Scientist: The target is MLP-like protein 31 from Beta vulgaris subsp. vulgaris: MGVLGKMEVDIDIKTSGDKYFRLWANKPYHVVDILPHKYQCCELLEGKFGQPGSILLWIYTLADGKMRYAKTIIDIDEENKLVSFKVLGGSVLEEYKSFTVITQVLTKGTMTTAKWVVEFERFNDYGPYPKDYMDFFIGVTRDIDAYYLKDH

The starting design is a 64-residue minibinder: MRFSKDGLIIEAENLEEIRREARKLFERYGPNNIFLFRVRRGDKSILYLARLDDDGNIVVERVT

Folding the sequences together gives this model.
């Protein structure tokens, strides 16, 4: 059994929470069009886009400029506006025993917040914390927000 | 980058072709890239990806 960990961040966004949620839940492949330098591929391997239990292939680039891949199973919680991607295989499992990424829209009054959570299991106490992934999701979220605000 | 009408998915007949084409792509675009290939078998498609390992060797992995 590895060393369980969790990192999270809340990011205020100006775009509609529904629009942000629908992107990740129903049309995640659009991030390749929005952010081609960060996401190079989102391919459906099994199931259907918008369907919980579907399996997606991601190819993406972190701040170090190295492309990575992840095969993930998506879950979609409509009531809580939450989308999770549990990693089944890929680059990330060379450094982590398990890895799950969750994004959720939270609305408090007029404020819309995008939450990102990474739940991970390190191989041992000397393994890395996934700060590079947290930084990636912060940048992704800010870039999506900026894109939607300019593109209407 | 686009190599087929399906975006970055490159059509190939077999693993030998994938390795040969991947070598050319790594030489052109550098070692930090991943390239996605499709091999058709009847009415099924098999997806493979090609990457370089830490020793500079081409690794071809089936993802479907």
């Amino acid at each position: 059994m590895g060393v369980l960990g969790k990192m999270e961040v809340d990011i205020d966004i100006k775009t509609s929470g529904d629009k942000y949620f629908r992107l990740w839940a129903n049309k995640p492949y659009h991030v390749v069009d929005i952010l081609p330098h960060k996401y190079q591929c989102c391919e459906l391997l099994e199931g259907k886009f918008g369907q919980p239990g579907s399996i997606l292939l991601w190819i993406y680039t972190l701040a170090d400029g190295k492309m990575r891949y992840a095969k993930t199973i998506i879950d979609i919680d409509e009531e809580n506006k939450l989308v999770s991607f549990k990693v089944l295989g890929g680059s990330v499992l060379e450094e982590y025993k398990s890895f799950t990424v969750i994004t959720q829209v939270l609305t408090k009054g007029t404020m819309t917040t995008a939450k990102w959570v990474v739940e991970f299991e390190r191989f041992n106490d000397y393994g890395p914390y996934p700060k590079d992934y947290m930084d990636f999701f912060i940048g992704v979220t800010r870039d999506i927000d900026a894109y939607y605000l300019k593109d209407h | 980058m686009r190599f087929s009408k399906d975006g970055l998915i490159i059509e190939a007949e077999n693993l030998e072709e994938i390795r040969r084409e991947a070598r050319k792509l790594f030489e052109r675009y550098g070692p930090n890239n991943i390239f996605l290939f499709r091999v058709r078998r009847g009415d099924k498609s098999i997806l493979y990806l090609a990457r370089l390992d830490d020793d500079g060797n081409i690794v071809v992995e089936r993802v479907t």

Where do they meet?

Colleague: On the target's strands, where Leu57, Ile59, Met67 and Tyr69 offer a largely hydrophobic surface, with charged residues such as Glu43, Lys66 and Lys71 nearby. All structures and binding effects here are computed, not measured.

Scientist: Binder Leu49, in the second strand, rests against target Tyr69. Is there any binding penalty from Leu49Asp?

Colleague: Yes, a large predicted penalty. No reliable bound arrangement emerges, probably because a carboxylate is costly to bury against an aromatic ring. The starting design remains the current lead.

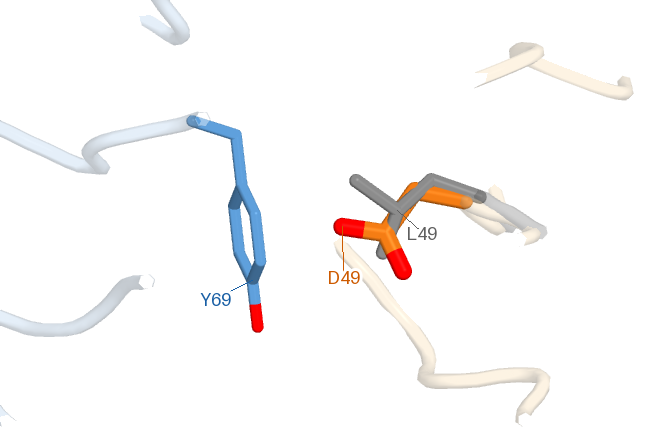
Leu49Asp is laid onto the earlier pose beside target Tyr69, with the old side chain gray, the new one orange and the target blue. Dashes in these pictures mark polar contacts in a single prediction; the text goes by what most predictions agree on, which may be fewer bonds.

Scientist: Binder loop residue Asn33 touches target Met67. Is Asn33Gln a gain or a loss for binding?

Colleague: Seemingly neither; the prediction is a wash. Glutamine keeps that contact, so the longer amide apparently adds little. Asn33 stays.

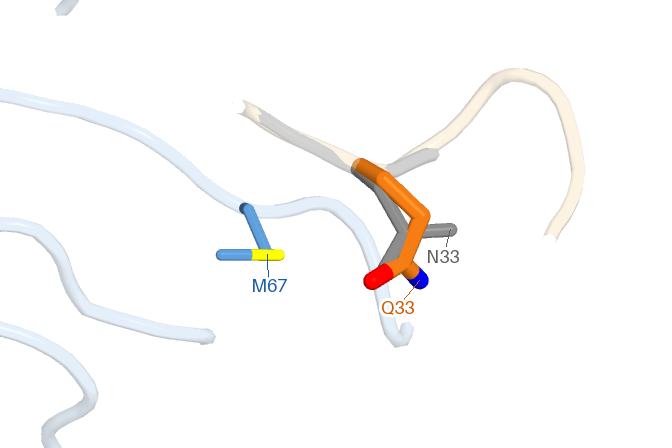
Asn33Gln is shown with target Met67.

Scientist: Next in that loop, Ile34 nestles against target Ile59, Met67, Arg68 and Tyr69. Does Ile34Glu raise, lower or preserve binding?

Colleague: It lowers predicted binding sharply, leaving no dependable placement for the binder. A charge probably cannot substitute for isoleucine's hydrophobic packing.

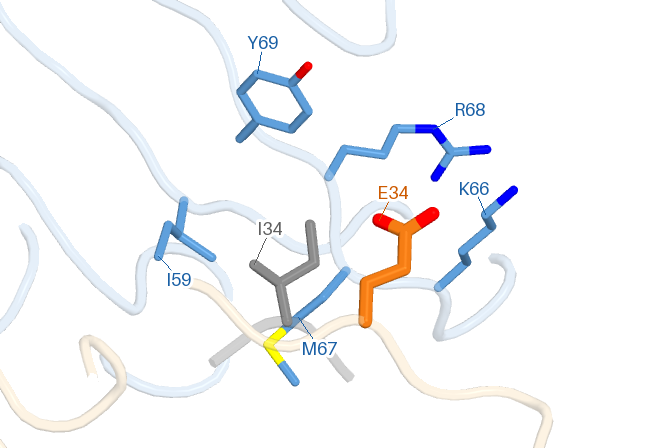
Ile34Glu is shown with target Ile59, Met67, Arg68 and Tyr69.

Scientist: Binder loop residue Asn32 touches target Lys66 and shares a backbone hydrogen bond with Met67. Glu61, in the binder's third strand, hydrogen-bonds to target Tyr69. Is a design with Asn32Asp and Glu61Phe predicted to bind more strongly?

Colleague: No, it is predicted to bind far more weakly. Asp32 keeps the old contacts, while Phe61 lies against Tyr69 without the hydrogen bond. That loss may matter, but the two replacements cannot be judged separately.

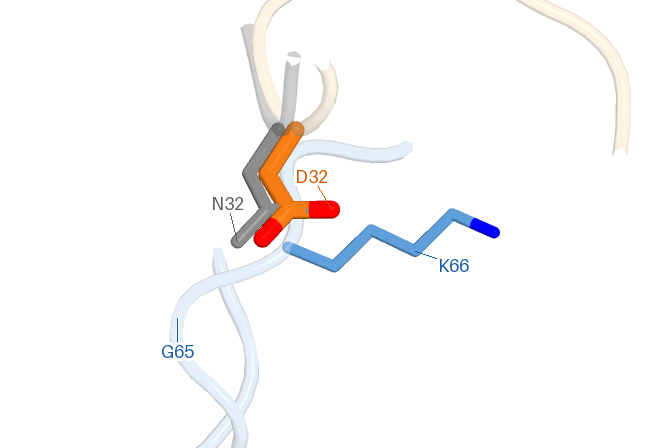
Asn32Asp is shown with target Gly65 and Lys66.

Scientist: Binder Leu49 contacts target Tyr69, and the binder's terminal Thr64 grazes target Leu45. Do Leu49Val and Thr64Ser together disrupt association?

Colleague: No, predicted association is promoted, and this design becomes the current lead. Val49 still meets Tyr69, Ser64 still grazes Leu45, and binder Val63 now reaches Tyr69 too. The smaller, strand-favoring valine may let the surfaces settle together, though either replacement could be responsible.

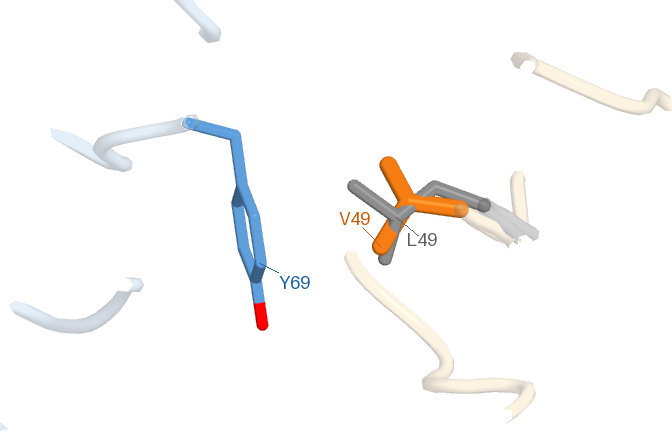
Leu49Val is shown with target Tyr69.

Scientist: Arg51, in the binder's second strand, forms a salt bridge with target Glu94. Evaluate Arg51Met: better binder, worse binder or equivalent?

Colleague: A better binder, as modelled, so Met51 joins the current lead. It gives up the salt bridge and leans on target Tyr69. Nonpolar contact with that ring is probably worth more than an ion pair competing with water.

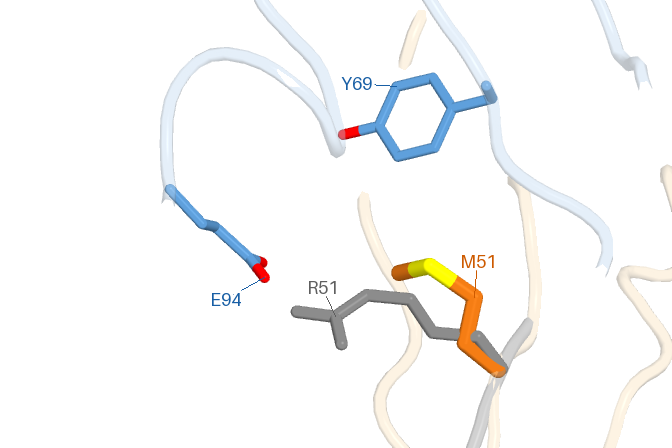
Arg51Met is shown with target Tyr69 and Glu94.

Scientist: Binder Ser64 only brushes target Leu45. Any binding penalty from Ser64Asp?

Colleague: Yes, a penalty is predicted. Asp64 lightly touches target Leu45 and Lys71, but binder Val63 loses its backbone hydrogen bond to Lys71. The new charge may draw the lysine or the binder's tail out of position.

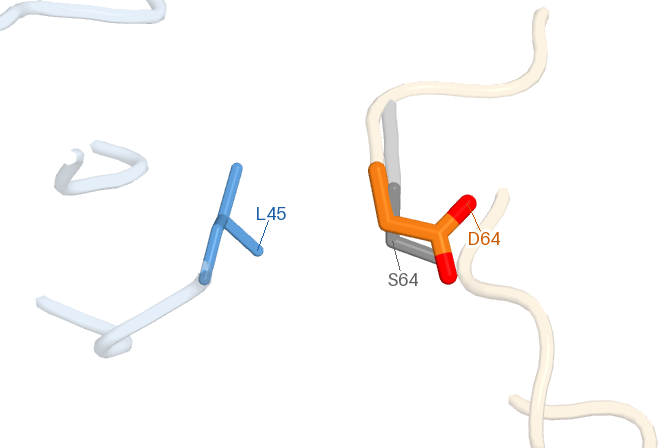
Ser64Asp is shown with target Leu45.

Scientist: Binder Val49 sits against target Tyr69, and binder Glu61 hydrogen-bonds to it. Are Val49Ile and Glu61Lys together a gain or a loss?

Colleague: Seemingly neither in the predictions, so the current lead stands. Ile49 keeps the packing, and Lys61 also hydrogen-bonds to Tyr69. Position 61 may not need a particular charge, although the replacements could offset each other.

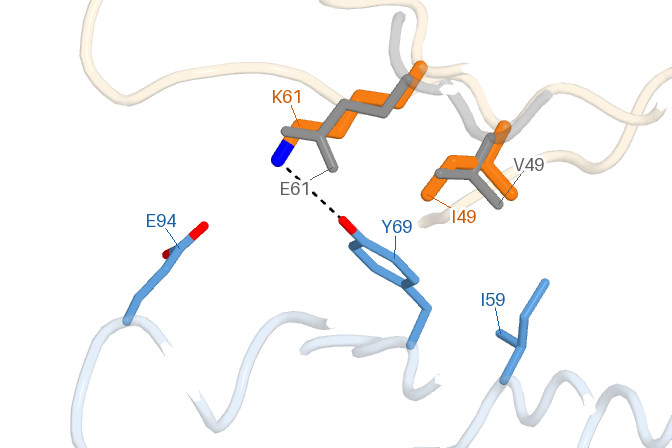
Val49Ile and Glu61Lys are shown with target Ile59, Tyr69 and Glu94.

Scientist: Binder loop residue Asp6 lies near target Glu43, another negative charge. Does Asp6Ala raise, lower or preserve binding?

Colleague: It preserves computed binding. Ala6 removes the like-charge pairing and just skims target Val32 and Gln40, which suggests the repulsion costs little. Asp6 stays.

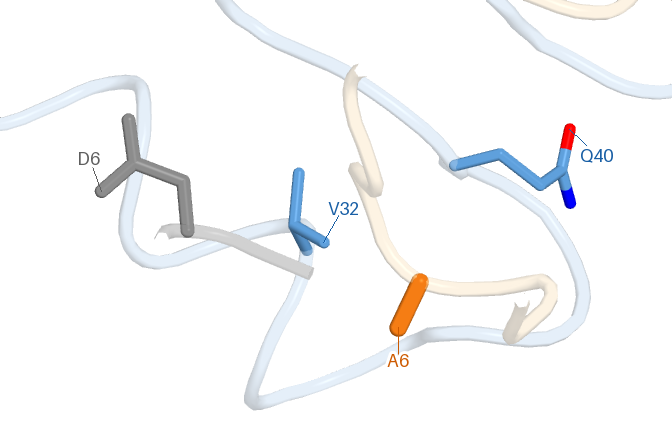
Asp6Ala is shown near target Val32 and Gln40, with the old binder laid onto the new pose.

Scientist: Return to binder Glu61 and its hydrogen bond to target Tyr69. Is the Glu61Arg design predicted to bind more strongly?

Colleague: No, it appears comparable, and Glu61 stays. Arg61 hardly reaches Tyr69, so the hydrogen bond seems dispensable. Its loss alone is therefore a poor explanation for the earlier result with Asn32Asp and Glu61Phe.

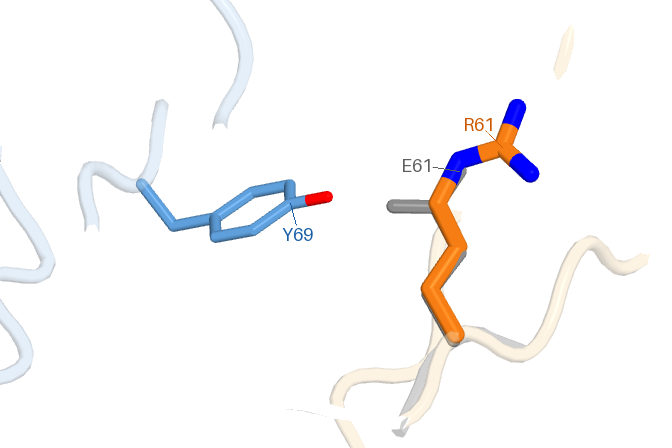
Glu61Arg is shown with target Tyr69.

Scientist: Val49Ala shortens a binder side chain that meets target Tyr69. Does it disrupt association?

Colleague: Yes, modelled association is weakened. Ala49 has no lasting target contact, and binder Val63 loses its hydrogen bond to target Lys71, although binder Leu36 picks up target Ile59. Position 49 seems to need a nonpolar group large enough to reach the ring, as valine, isoleucine and leucine are.

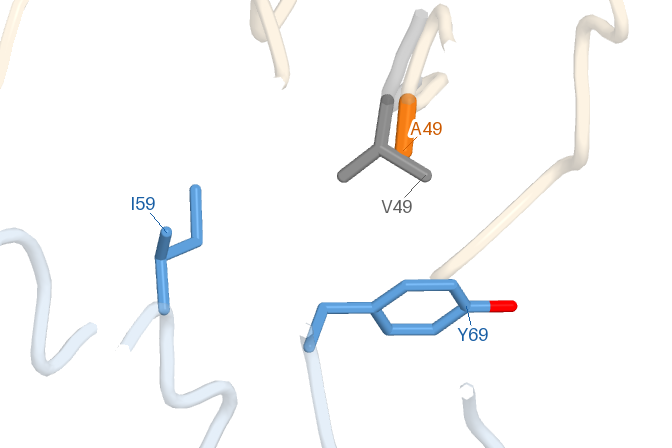
Val49Ala is shown with target Ile59 and Tyr69.

Scientist: Binder Asn32 contacts target Lys66 and the Met67 backbone, while binder Met51 lies on target Tyr69. Evaluate Asn32Trp with Met51Asp: better, worse or equivalent?

Colleague: A far worse binder, by prediction. Trp32 keeps the old contacts and adds target Gly65, and binder Val49 gains target Leu57, but Asp51 makes no stable contact. Losing methionine's packing and placing an acid near target Glu94 could explain it, though tryptophan may contribute.

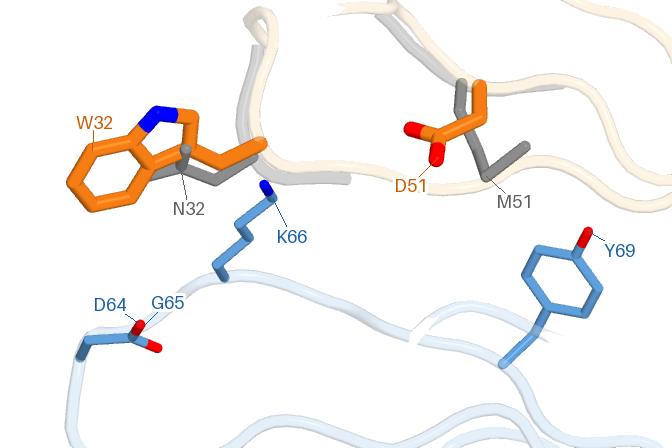
Asn32Trp and Met51Asp are shown with target Asp64, Gly65, Lys66 and Tyr69.

Scientist: Binder loop residue Leu8 grazes target Gln40, and Leu36, in the binder's first strand, presses against target Leu57. Any binding penalty from Leu8Tyr with Leu36Gln?

Colleague: Yes, a large computed penalty. The binder shifts, Tyr8 finds no consistent partner, and Gln36 meets target Ile59 instead. Binder Glu61 now lies against target Tyr69 and near the like charge of Glu94. Losing the leucine pairing may unseat the binder, but neither replacement is isolated.

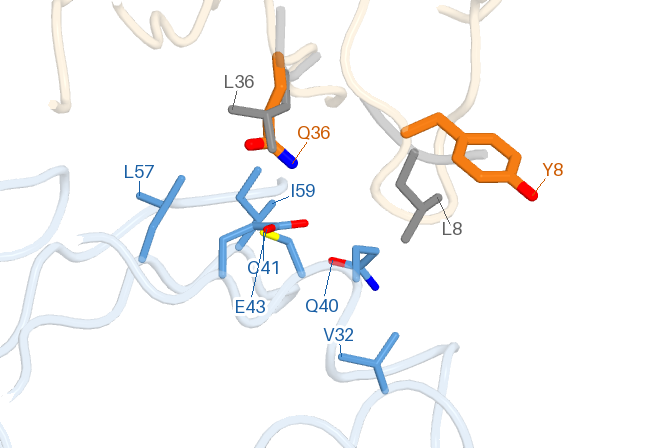
Leu36Gln and Leu8Tyr are shown with target Gln40, Glu43, Leu57 and Ile59.

Scientist: Binder Ile34 contacts target Ile59, Met67, Arg68 and Tyr69, while binder Ser64 skims target Leu45. Are Ile34Met and Ser64Met together a gain or a loss?

Colleague: Seemingly a large loss in predicted binding. Met64 settles against Leu45, while Met34 loses Ile59 and keeps its other partners. Isoleucine's branched shape may matter as well as its hydrophobicity, though the paired replacement leaves that uncertain.

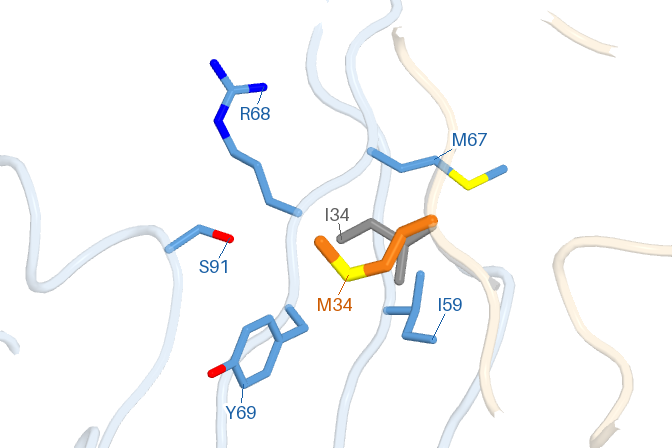
Ile34Met is shown with target Ile59, Met67, Arg68 and Tyr69.

Scientist: Val63, in the binder's tail, touches target Leu57 and Tyr69 and makes a backbone hydrogen bond to Lys71. Does Val63Tyr raise, lower or preserve binding?

Colleague: It greatly lowers expected binding. Tyr63 lies against those same residues and hydrogen-bonds to Tyr69, but the backbone bond to Lys71 is gone. The bulky ring probably displaces the tail.

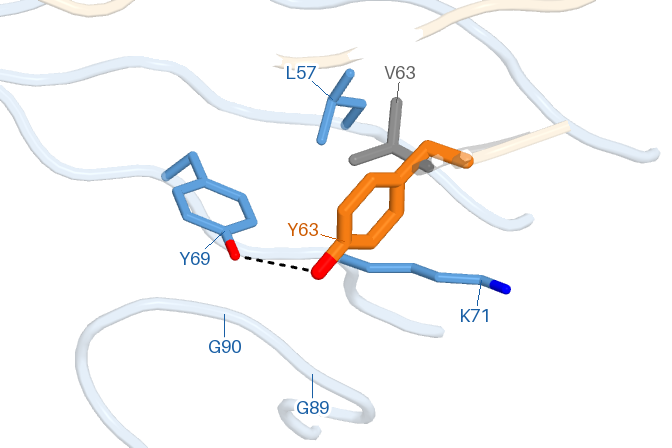
Val63Tyr is shown with target Leu57, Tyr69 and Lys71.

Scientist: Binder Leu8 brushes target Gln40, and binder Leu36 rests on target Leu57. Is a design with Leu8Gly and Leu36Glu predicted to bind more strongly?

Colleague: No, it is predicted to bind far more weakly, with no trustworthy bound structure. A charge facing Leu57 is a plausible cause, though glycine could also loosen the binder's loop.

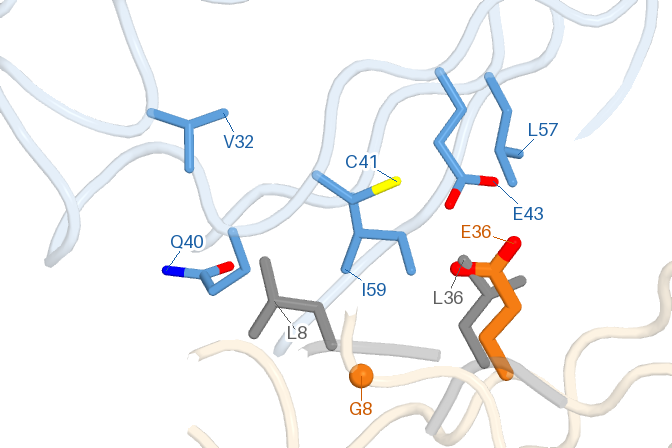
Leu36Glu and Leu8Gly are shown with target Gln40, Glu43, Leu57 and Ile59.

Scientist: Which design comes out best overall?

Colleague: The one carrying Leu49Val, Arg51Met and Thr64Ser, which is predicted to bind better than the start and has a confidently modelled interface: MRFSKDGLIIEAENLEEIRREARKLFERYGPNNIFLFRVRRGDKSILYVAMLDDDGNIVVERVS

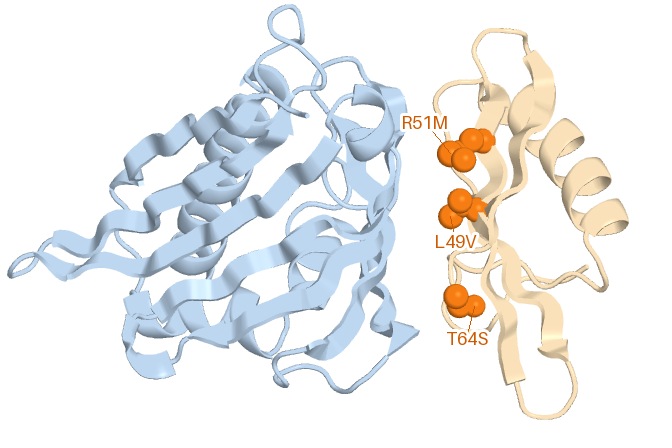
The final complex shows the target in pale blue and the binder in pale orange, with the side chains changed by Leu49Val, Arg51Met and Thr64Ser as orange spheres.

Scientist: What does this target want from a binder?

Colleague: The predictions favor well-fitted nonpolar side chains over target Leu57, Ile59, Met67 and Tyr69. On the binder, that means branched isoleucine at 34, leucine at 36, a medium aliphatic residue such as valine at 49, methionine at 51 and compact valine at 63. The case for Leu36 rests on paired replacements, whereas Met51 helps on its own.

Backbone hydrogen bonds flank this packing, from binder Asn32 to target Met67 and from binder Val63 to target Lys71, and designs that lose the latter fare worse. Binder positions 6, 33 and 61 look more forgiving, accepting alanine, glutamine and arginine respectively.

The predictions argue against acids in the hydrophobic patch or at binder position 64, against shrinking position 49 to alanine, and against a bulky ring at 63. They favor keeping the central packing and backbone bonds intact over adding contacts at their expense.